The target is ribosome-binding factor A from Candidatus Nitrosacidococcus.

Target sequence: MNQNFPRTRRINELLKRELALLIQKNIQDPRIKLVTISYVDISPDLKQAKVYITSMEQDKARINSQLNALNKAGDFFKKNLYQRIDLRVVPNLKFLYDNSIERGNYLRSLIDEVVKENHHLP

Starting minibinder sequence: SLKAKVDFIMRELDQFIDELLEMYGRHGPRVKRFLHESRRRLRRIYREHPVHELPDLLQKYLAEFRERAQELIEEDKAEMAREAEENQ

Co-folded model of the target and the binder:
């Protein structure tokens, strides 16, 4: 509908969709199949894209293993994106974990502890 | 001391806002505006209240902040998805 929204928004959604399809259909690694793409943020020059993921995994070591596997597969993703989308230059991908829920939970626990200590005035 | 613990919490909250701005700020206009407003509100709370009141106020602040930030992030994502779909 709105033909005037920024080109980077369009590219971000295209990359999100195509990467999700590649993970679902073309990846044999079961660790990567557990990954959900939360958000894509392409740089203004269109040469680099940050790909934020979430995962059903809660173990930090397994999440790091997922990220390592995704980042090592960068050439695979770029090759397949080149064949699927009409971009003259496919951006370099950097997969990052969206840790905002864990950060918020940590801060809540930190504050809750201080509240508890404050109510037990020594 | 209580002040030292509150100051640490303030730095961690400020950092959390920066992390969300980095992740969502460029393409999430509703959440971006809210995050800037939330930083101003956080600083006002710290400035305008004695230290012994701050833990309870920060607890309430964080709960409200997280709920609203998540709502706005999802709204911005939904808008981007609708716009991309309409241009196909």
């Amino acid at each position: 509908m709105n033909q005037n929204f920024p080109r980077t928004r369009r590219i971000n959604e295209l990359l999100k969709r195509e990467l999700a399809l590649l993970i679902q259909k073309n990846i044999q690694d079961p660790r990567i199949k557990l990954v959900t793409i939360s958000y894509v943020d392409i740089s203004p020059d269109l040469k680099q894209a940050k790909v934020y993921i979430t995962s059903m995994e809660q173990d930090k070591a397994r999440i790091n293993s997922q990220l390592n596997a995704l980042n090592k597969a960068g050439d695979f993703f770029k090759k397949n994106l080149y064949q699927r989308i009409d971009l003259r230059v496919v951006p370099n991908l950097k997969f990052l974990y969206d840790n905002s829920i864990e950060r918020g939970n940590y801060l809540r626990s930190l504050i809750d502890e201080v509240v508890k200590e404050n109510h037990h005035l020594p | 001391s209580l002040k030292a613990k509150v100051d640490f919490i303030m730095r961690e909250l400020d950092q959390f806002i920066d992390e969300l701005l980095e992740m969502y700020g460029r393409h999430g206009p509703r959440v971006k505006r809210f995050l800037h407003e939330s930083r101003r509100r956080l600083r006002r709370i710290y400035r305008e209240h004695p230290v012994h009141e701050l833990p309870d106020l920060l607890q309430k602040y964080l709960a409200e902040f997280r709920e609203r930030a998540q709502e706005l992030i999802e709204e911005d994502k939904a808008e981007m998805a609708r716009e991309a779909e309409e241009n196909q």

All structures and binding effects here were computed, and only experiments could confirm them.

The first design modified the binder through M23F, R26K and L62A, and its predicted affinity fell sharply. L62, on the binder's third helix, had rested against target L107, R108 and I111, whereas alanine only grazed I111. F23 kept target Y52 but traded D98 for Y39, and K26 preserved the salt bridge to target D41. The binder shifted, losing interactions that included the salt bridge from E22 to target K50. Shrinking the leucine plausibly left a gap, though the edits were not tested separately. The starting sequence remained the working design.

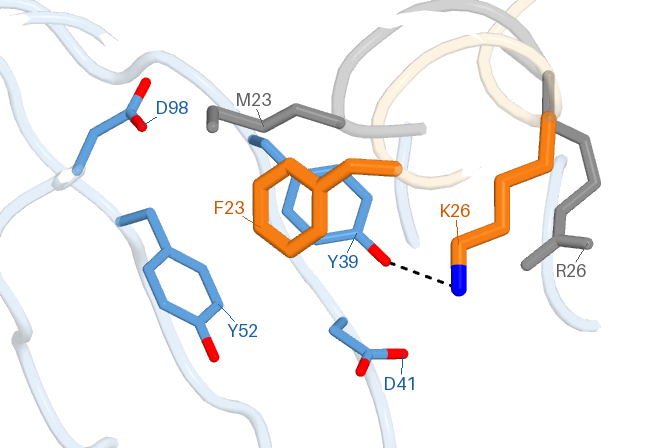
R26K and M23F near target Y39, D41, Y52 and D98, with the old binder laid onto the new pose, old side chains gray, new ones orange and target residues blue. Throughout, dashed lines are the polar contacts of just the one model drawn; the text counts only contacts that most of the models share.

Predicted binding with L13V, E19F and P55N worsened greatly. No reliable pose emerged, so only the old contacts offered clues. E19 had paired with target R103, P55 had sat against target V114, V115 and N118, and L13 had hardly reached the target. Removing a charge partner and putting a polar amide beside the valines could both have hurt.

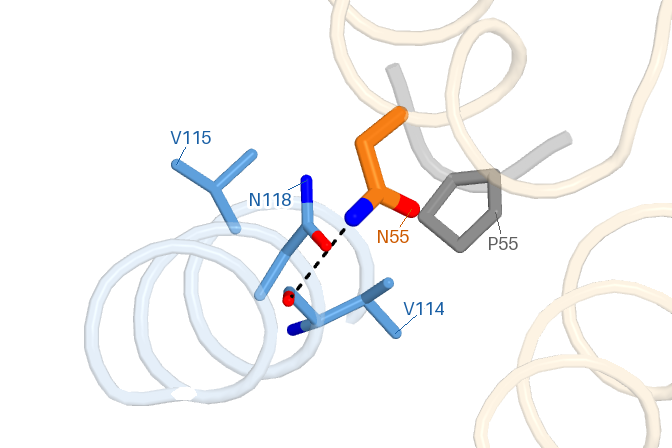
P55N with target V114, V115 and N118.

With R26E, D56E and M80E in place, the binder was predicted to underperform the working design. Reversing the charge at position 26 erased the salt bridge to target D41. M80 had lain against target R9, E13 and Y39, and glutamate kept the R9 contact but brought a negative charge close to E13. Those charge mismatches seemed likelier causes than E56, which retained the hydrogen bond to target H119 and added contact with V115.

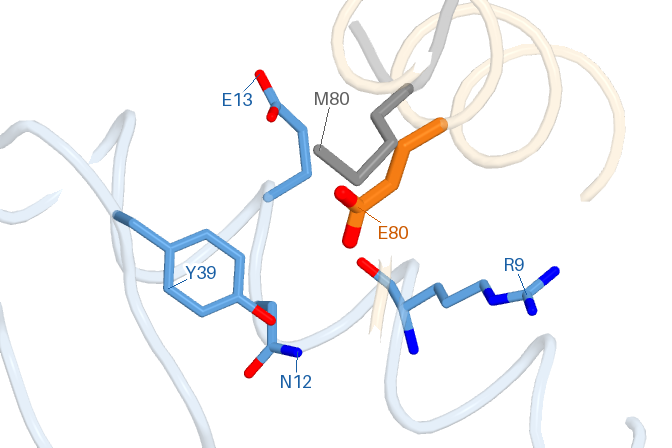
M80E with target R9, N12, E13 and Y39.

Against the target, Y24K, D56Y and L62M made for a worse predicted binder. Lysine gave up the contact Y24 had made with target Y39 and its hydrogen bond to D98. Y56 lost the bond to target H119 and only brushed V115, while M62 met target G104 in place of L107. The pose also moved, separating binder M23 from target Y52 and D98, and binder E22 from target K50. No single edit could be blamed.

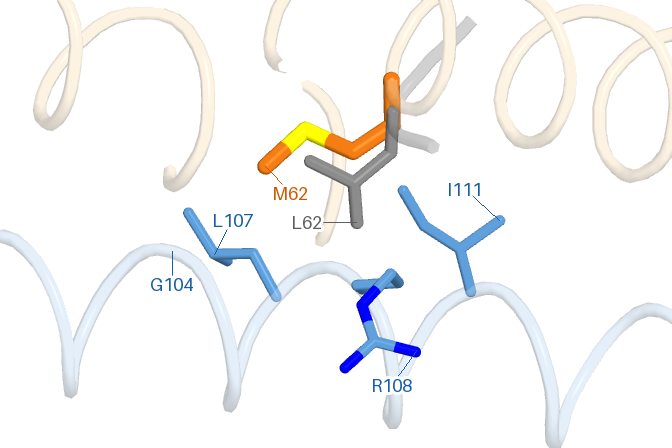
L62M with target G104, L107, R108 and I111.

The next design brought in F16Y, M23H and Q88R, and computed affinity fell. Y16 kept the ring's contacts with target S100, R103, G104 and L107 and added a hydrogen bond to the S100 backbone. H23 held on to target Y52 but lost D98, and position 88 went from marginal contact to nothing consistent. Binder K77 also lost its bond to target S38. Whatever the new hydrogen bond offered, it apparently did not cover the losses.

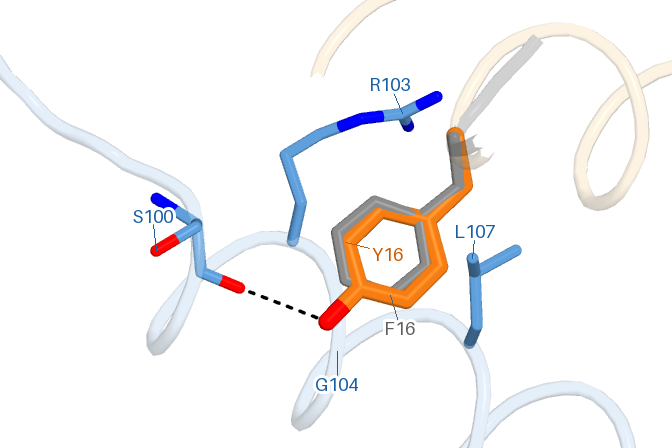
F16Y with target S100, R103, G104 and L107.

Modelled binding with D56E alone held about level. The longer acid still hydrogen-bonded to target H119 and also reached V115, with no evident benefit, so the edit was not kept. This suggested that R26E, M80E or both had caused the earlier decline in their shared design.

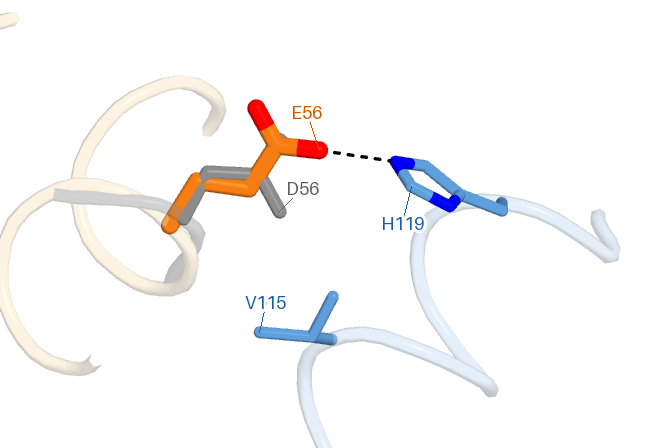
D56E with target V115 and H119.

With K77M in place, the binder was predicted to outperform the working design. The lysine on the third helix had hydrogen-bonded to target S38, and methionine instead lay against Y39. A flexible, nonpolar side chain suits an aromatic ring and avoids the cost of partly burying a charge, which may explain the gain. The binder's loop also engaged more closely: R26 reached target P44, and H27 gained contact with target I42 and a backbone hydrogen bond with R9. Although binder Y24 lost its bond to target D98, this became the working design, and K77M was carried forward.

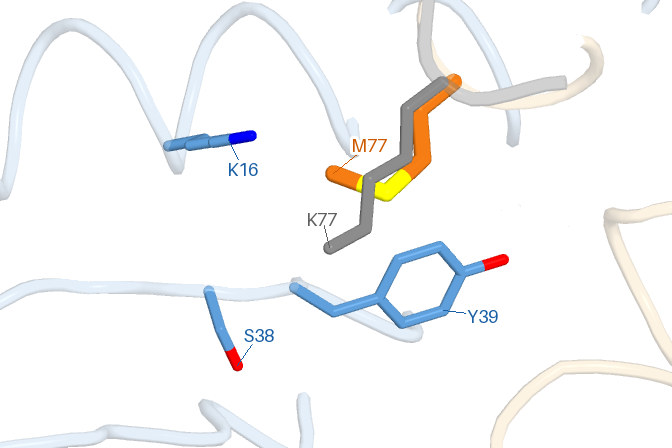
K77M with target K16, S38 and Y39.

Adding F16L, P55R and A81I made for a far worse predicted binder, with no dependable pose. F16 had covered target R103, G104 and L107, P55 had nestled against target V114 and V115, and A81 had only skimmed target E13. Leucine may have covered the surface over the glycine less well than a flat ring, and a long, charged arginine seemed a poor match for the valines, but neither idea could be checked against new contacts.

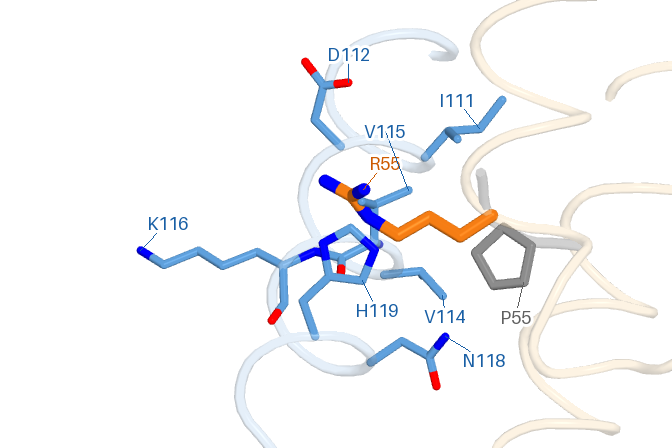
P55R laid onto the earlier design's pose, with target residues including V114, V115, N118 and H119.

When the binder was modified through L2I, R26Y and D56E, its expected affinity fell. Y26 still touched target P44 but could not replace arginine's salt bridge to D41. I2 had a looser hold on target N118 than leucine, and E56 met target V115 without bonding to H119 this time. As with R26E, losing the positive charge opposite target D41 was a plausible cause.

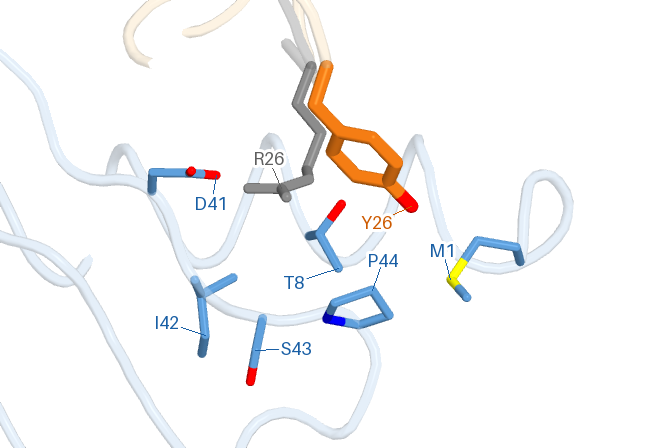
R26Y with target residues including D41, I42, S43 and P44.

Computed binding with L20I, H27Q and D76M worsened greatly. H27 had been closely fitted, hydrogen-bonding to target T8, N12 and D41 while resting against R9 and I42. Glutamine lost that network and lay against target F5 and Y39 instead. Positions 20 and 76 made little or no target contact before or after, so the histidine was the likeliest loss. Its rigid ring can hold hydrogen-bonding groups in a geometry that a flexible amide may not reproduce.

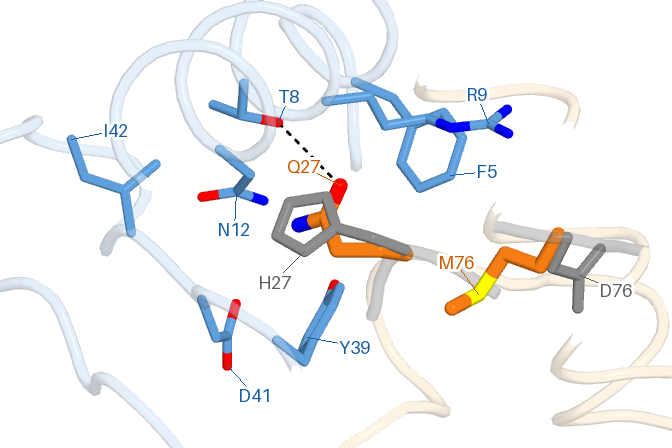
H27Q and D76M with target F5, T8, R9, N12, Y39, D41 and I42.

With D56E in place, now alongside K77M, the binder roughly matched the working design in predicted affinity. Glutamate kept the hydrogen bond to target H119 and added contact with V115, just as it had on the starting sequence. The aspartate stayed.

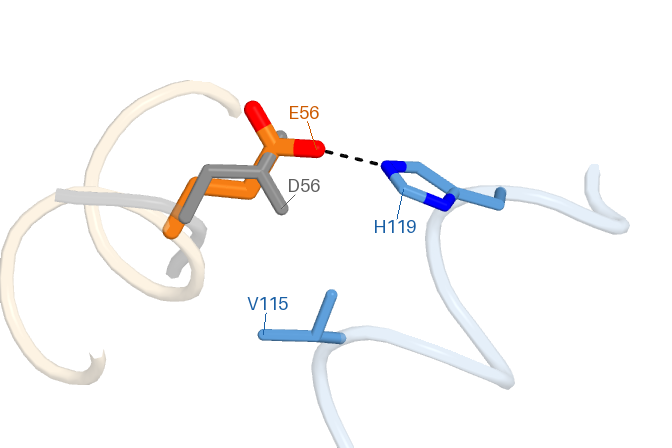
D56E beside target V115 and H119.

Against the target, L62Q made for an essentially unchanged binder in the prediction. Glutamine kept leucine's contacts with target R108 and I111, let go of L107 and hydrogen-bonded to the G104 backbone. Meanwhile binder L13 picked up target L107. These gains may have offset the lost nonpolar contact, and the edit was not adopted.

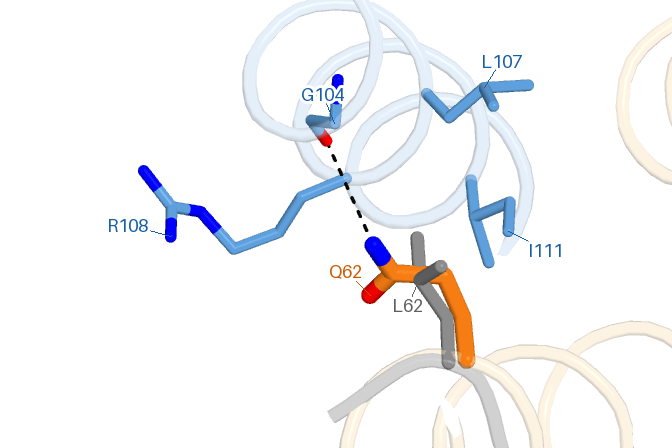
L62Q with target G104, L107, R108 and I111.

The same position was then changed through L62M alone, and predicted affinity dropped steeply. Methionine touched target G104, R108 and I111 but not L107. Elsewhere, binder R66 lost its hydrogen bond to the target I101 backbone, and binder R26 and H27 lost target P44 and I42, respectively. Losing L107 could not be the whole explanation, because glutamine had lost it too. Perhaps methionine, lacking the compensating hydrogen bond, seated the helix differently, but the contacts did not fully explain so large a drop.

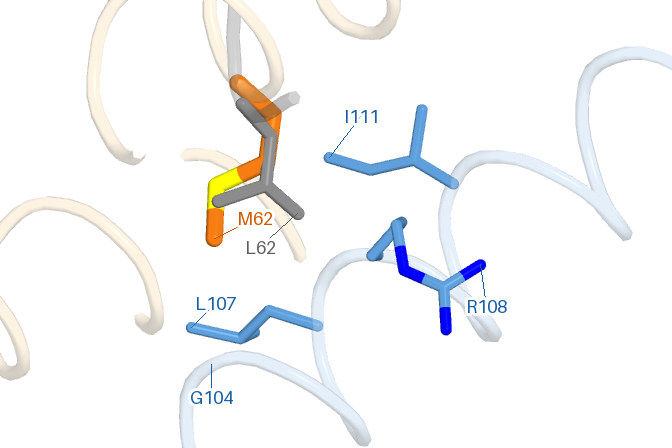
L62M beside target G104, L107, R108 and I111.

Predicted binding with D56T held about steady. Threonine gave up the hydrogen bond to target H119 and scarcely reached V115, which suggested that the bond contributed little. The working design stayed as it was.

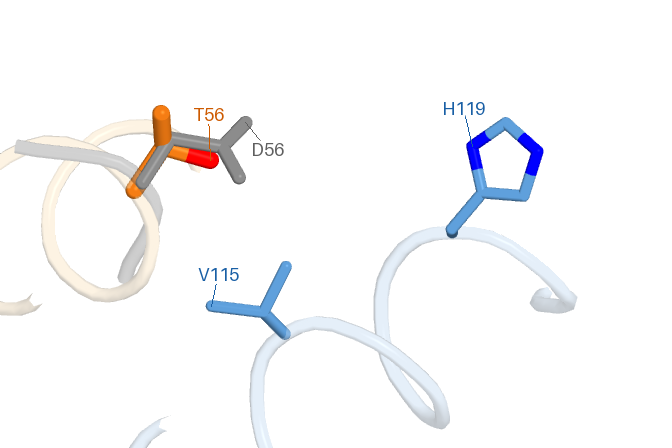
D56T with target V115 and H119.

With F8I, L20T and D56V in place, the binder fell short of the working design in computed affinity. F8 had leaned on target L110, which the smaller isoleucine hardly reached. T20 made no lasting target contact, and V56 exchanged the bond to target H119 for contact with V115. The binder's loop also lost target I42 and P44. Since position 56 had tolerated other changes, the missing ring or an indirect effect of L20T seemed the likelier cause.

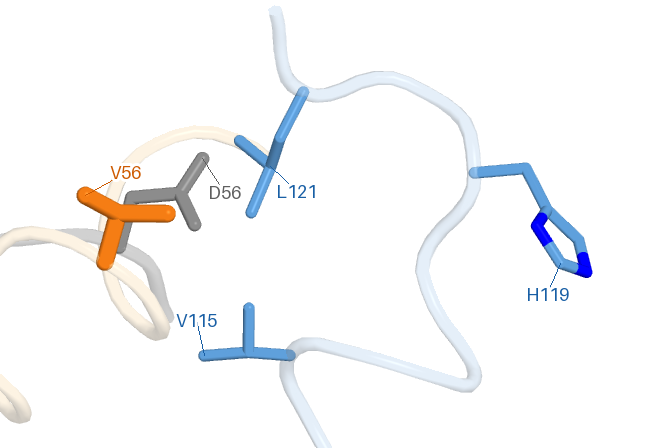
D56V with target V115, H119 and L121.

Together, E12A, L20E and Y24V made for a much worse predicted binder. Alanine removed the salt bridge from position 12 to target R103 and most of its contact with L107, while V24 no longer lay against target Y39. E20 formed its own bridge to target R103, but in a shifted pose where binder F16, E22 and M23 lost target G104, K50 and Y52, respectively. Supplying the charge from another position did not rescue this combination.

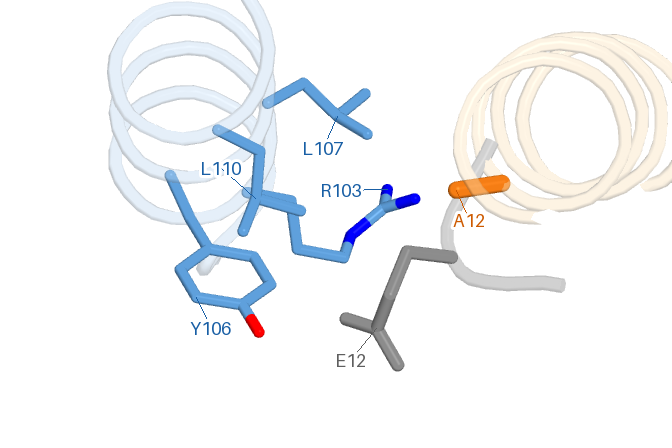
E12A with target R103, Y106, L107 and L110.

The binder was next modified through G28M, D56Y and D76E, and its predicted affinity rose. In the loop, methionine settled against target Y39, which glycine had only grazed. Y56 traded the bond to target H119 for nonpolar contact with L121. E76, a methylene longer than aspartate, formed a salt bridge with target R9, although binder M80 lost contact with target E13. Each edit was a plausible contributor, but none was isolated, and D56Y had earlier appeared in a design that fared worse. All three were kept.

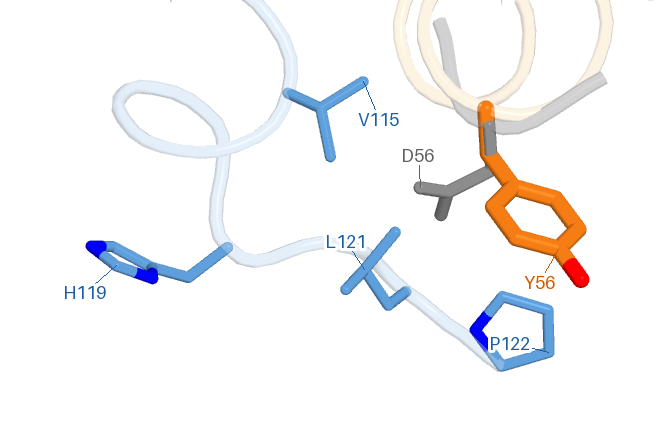
D56Y with target V115, H119, L121 and P122.

The best design overall carried G28M, D56Y, D76E and K77M, and was predicted to bind far better than the start.

Final sequence: SLKAKVDFIMRELDQFIDELLEMYGRHMPRVKRFLHESRRRLRRIYREHPVHELPYLLQKYLAEFRERAQELIEEEMAEMAREAEENQ

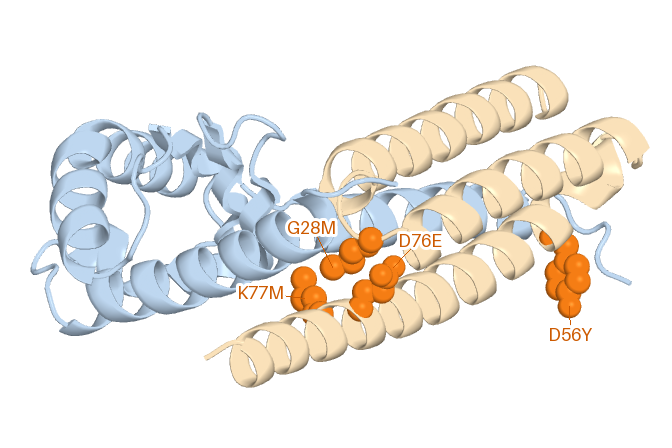
The whole final complex, with the target pale blue, the binder pale orange and the side chains that differ from the start as orange spheres.

Along the target helix running from S100 to E117, the predictions favored well-fitted nonpolar side chains: aromatic rings at binder positions 8 and 16, along with I9, P55, L58 and L62. Acids at binder positions 12 and 19 paired with target R103, and E22 with target K50. Much of that evidence came from grouped edits or contacts alone. Single edits showed that position 62 accepted glutamine but not methionine, while position 56 tolerated both glutamate and threonine.

Around target R9, Y39 and D41, the predictions favored a positive residue at binder position 26, histidine at 27, and Y24, M28, M77 and M80 gathered around target Y39. Of these, only methionine at 77 was shown to help by itself. In the best design, binder E76, E79 and E83 also complemented target R9. The predictions argued against acids facing target D41 or E13, polar or charged replacements for binder P55, and smaller side chains where the binder's rings and L62 covered the target's surface.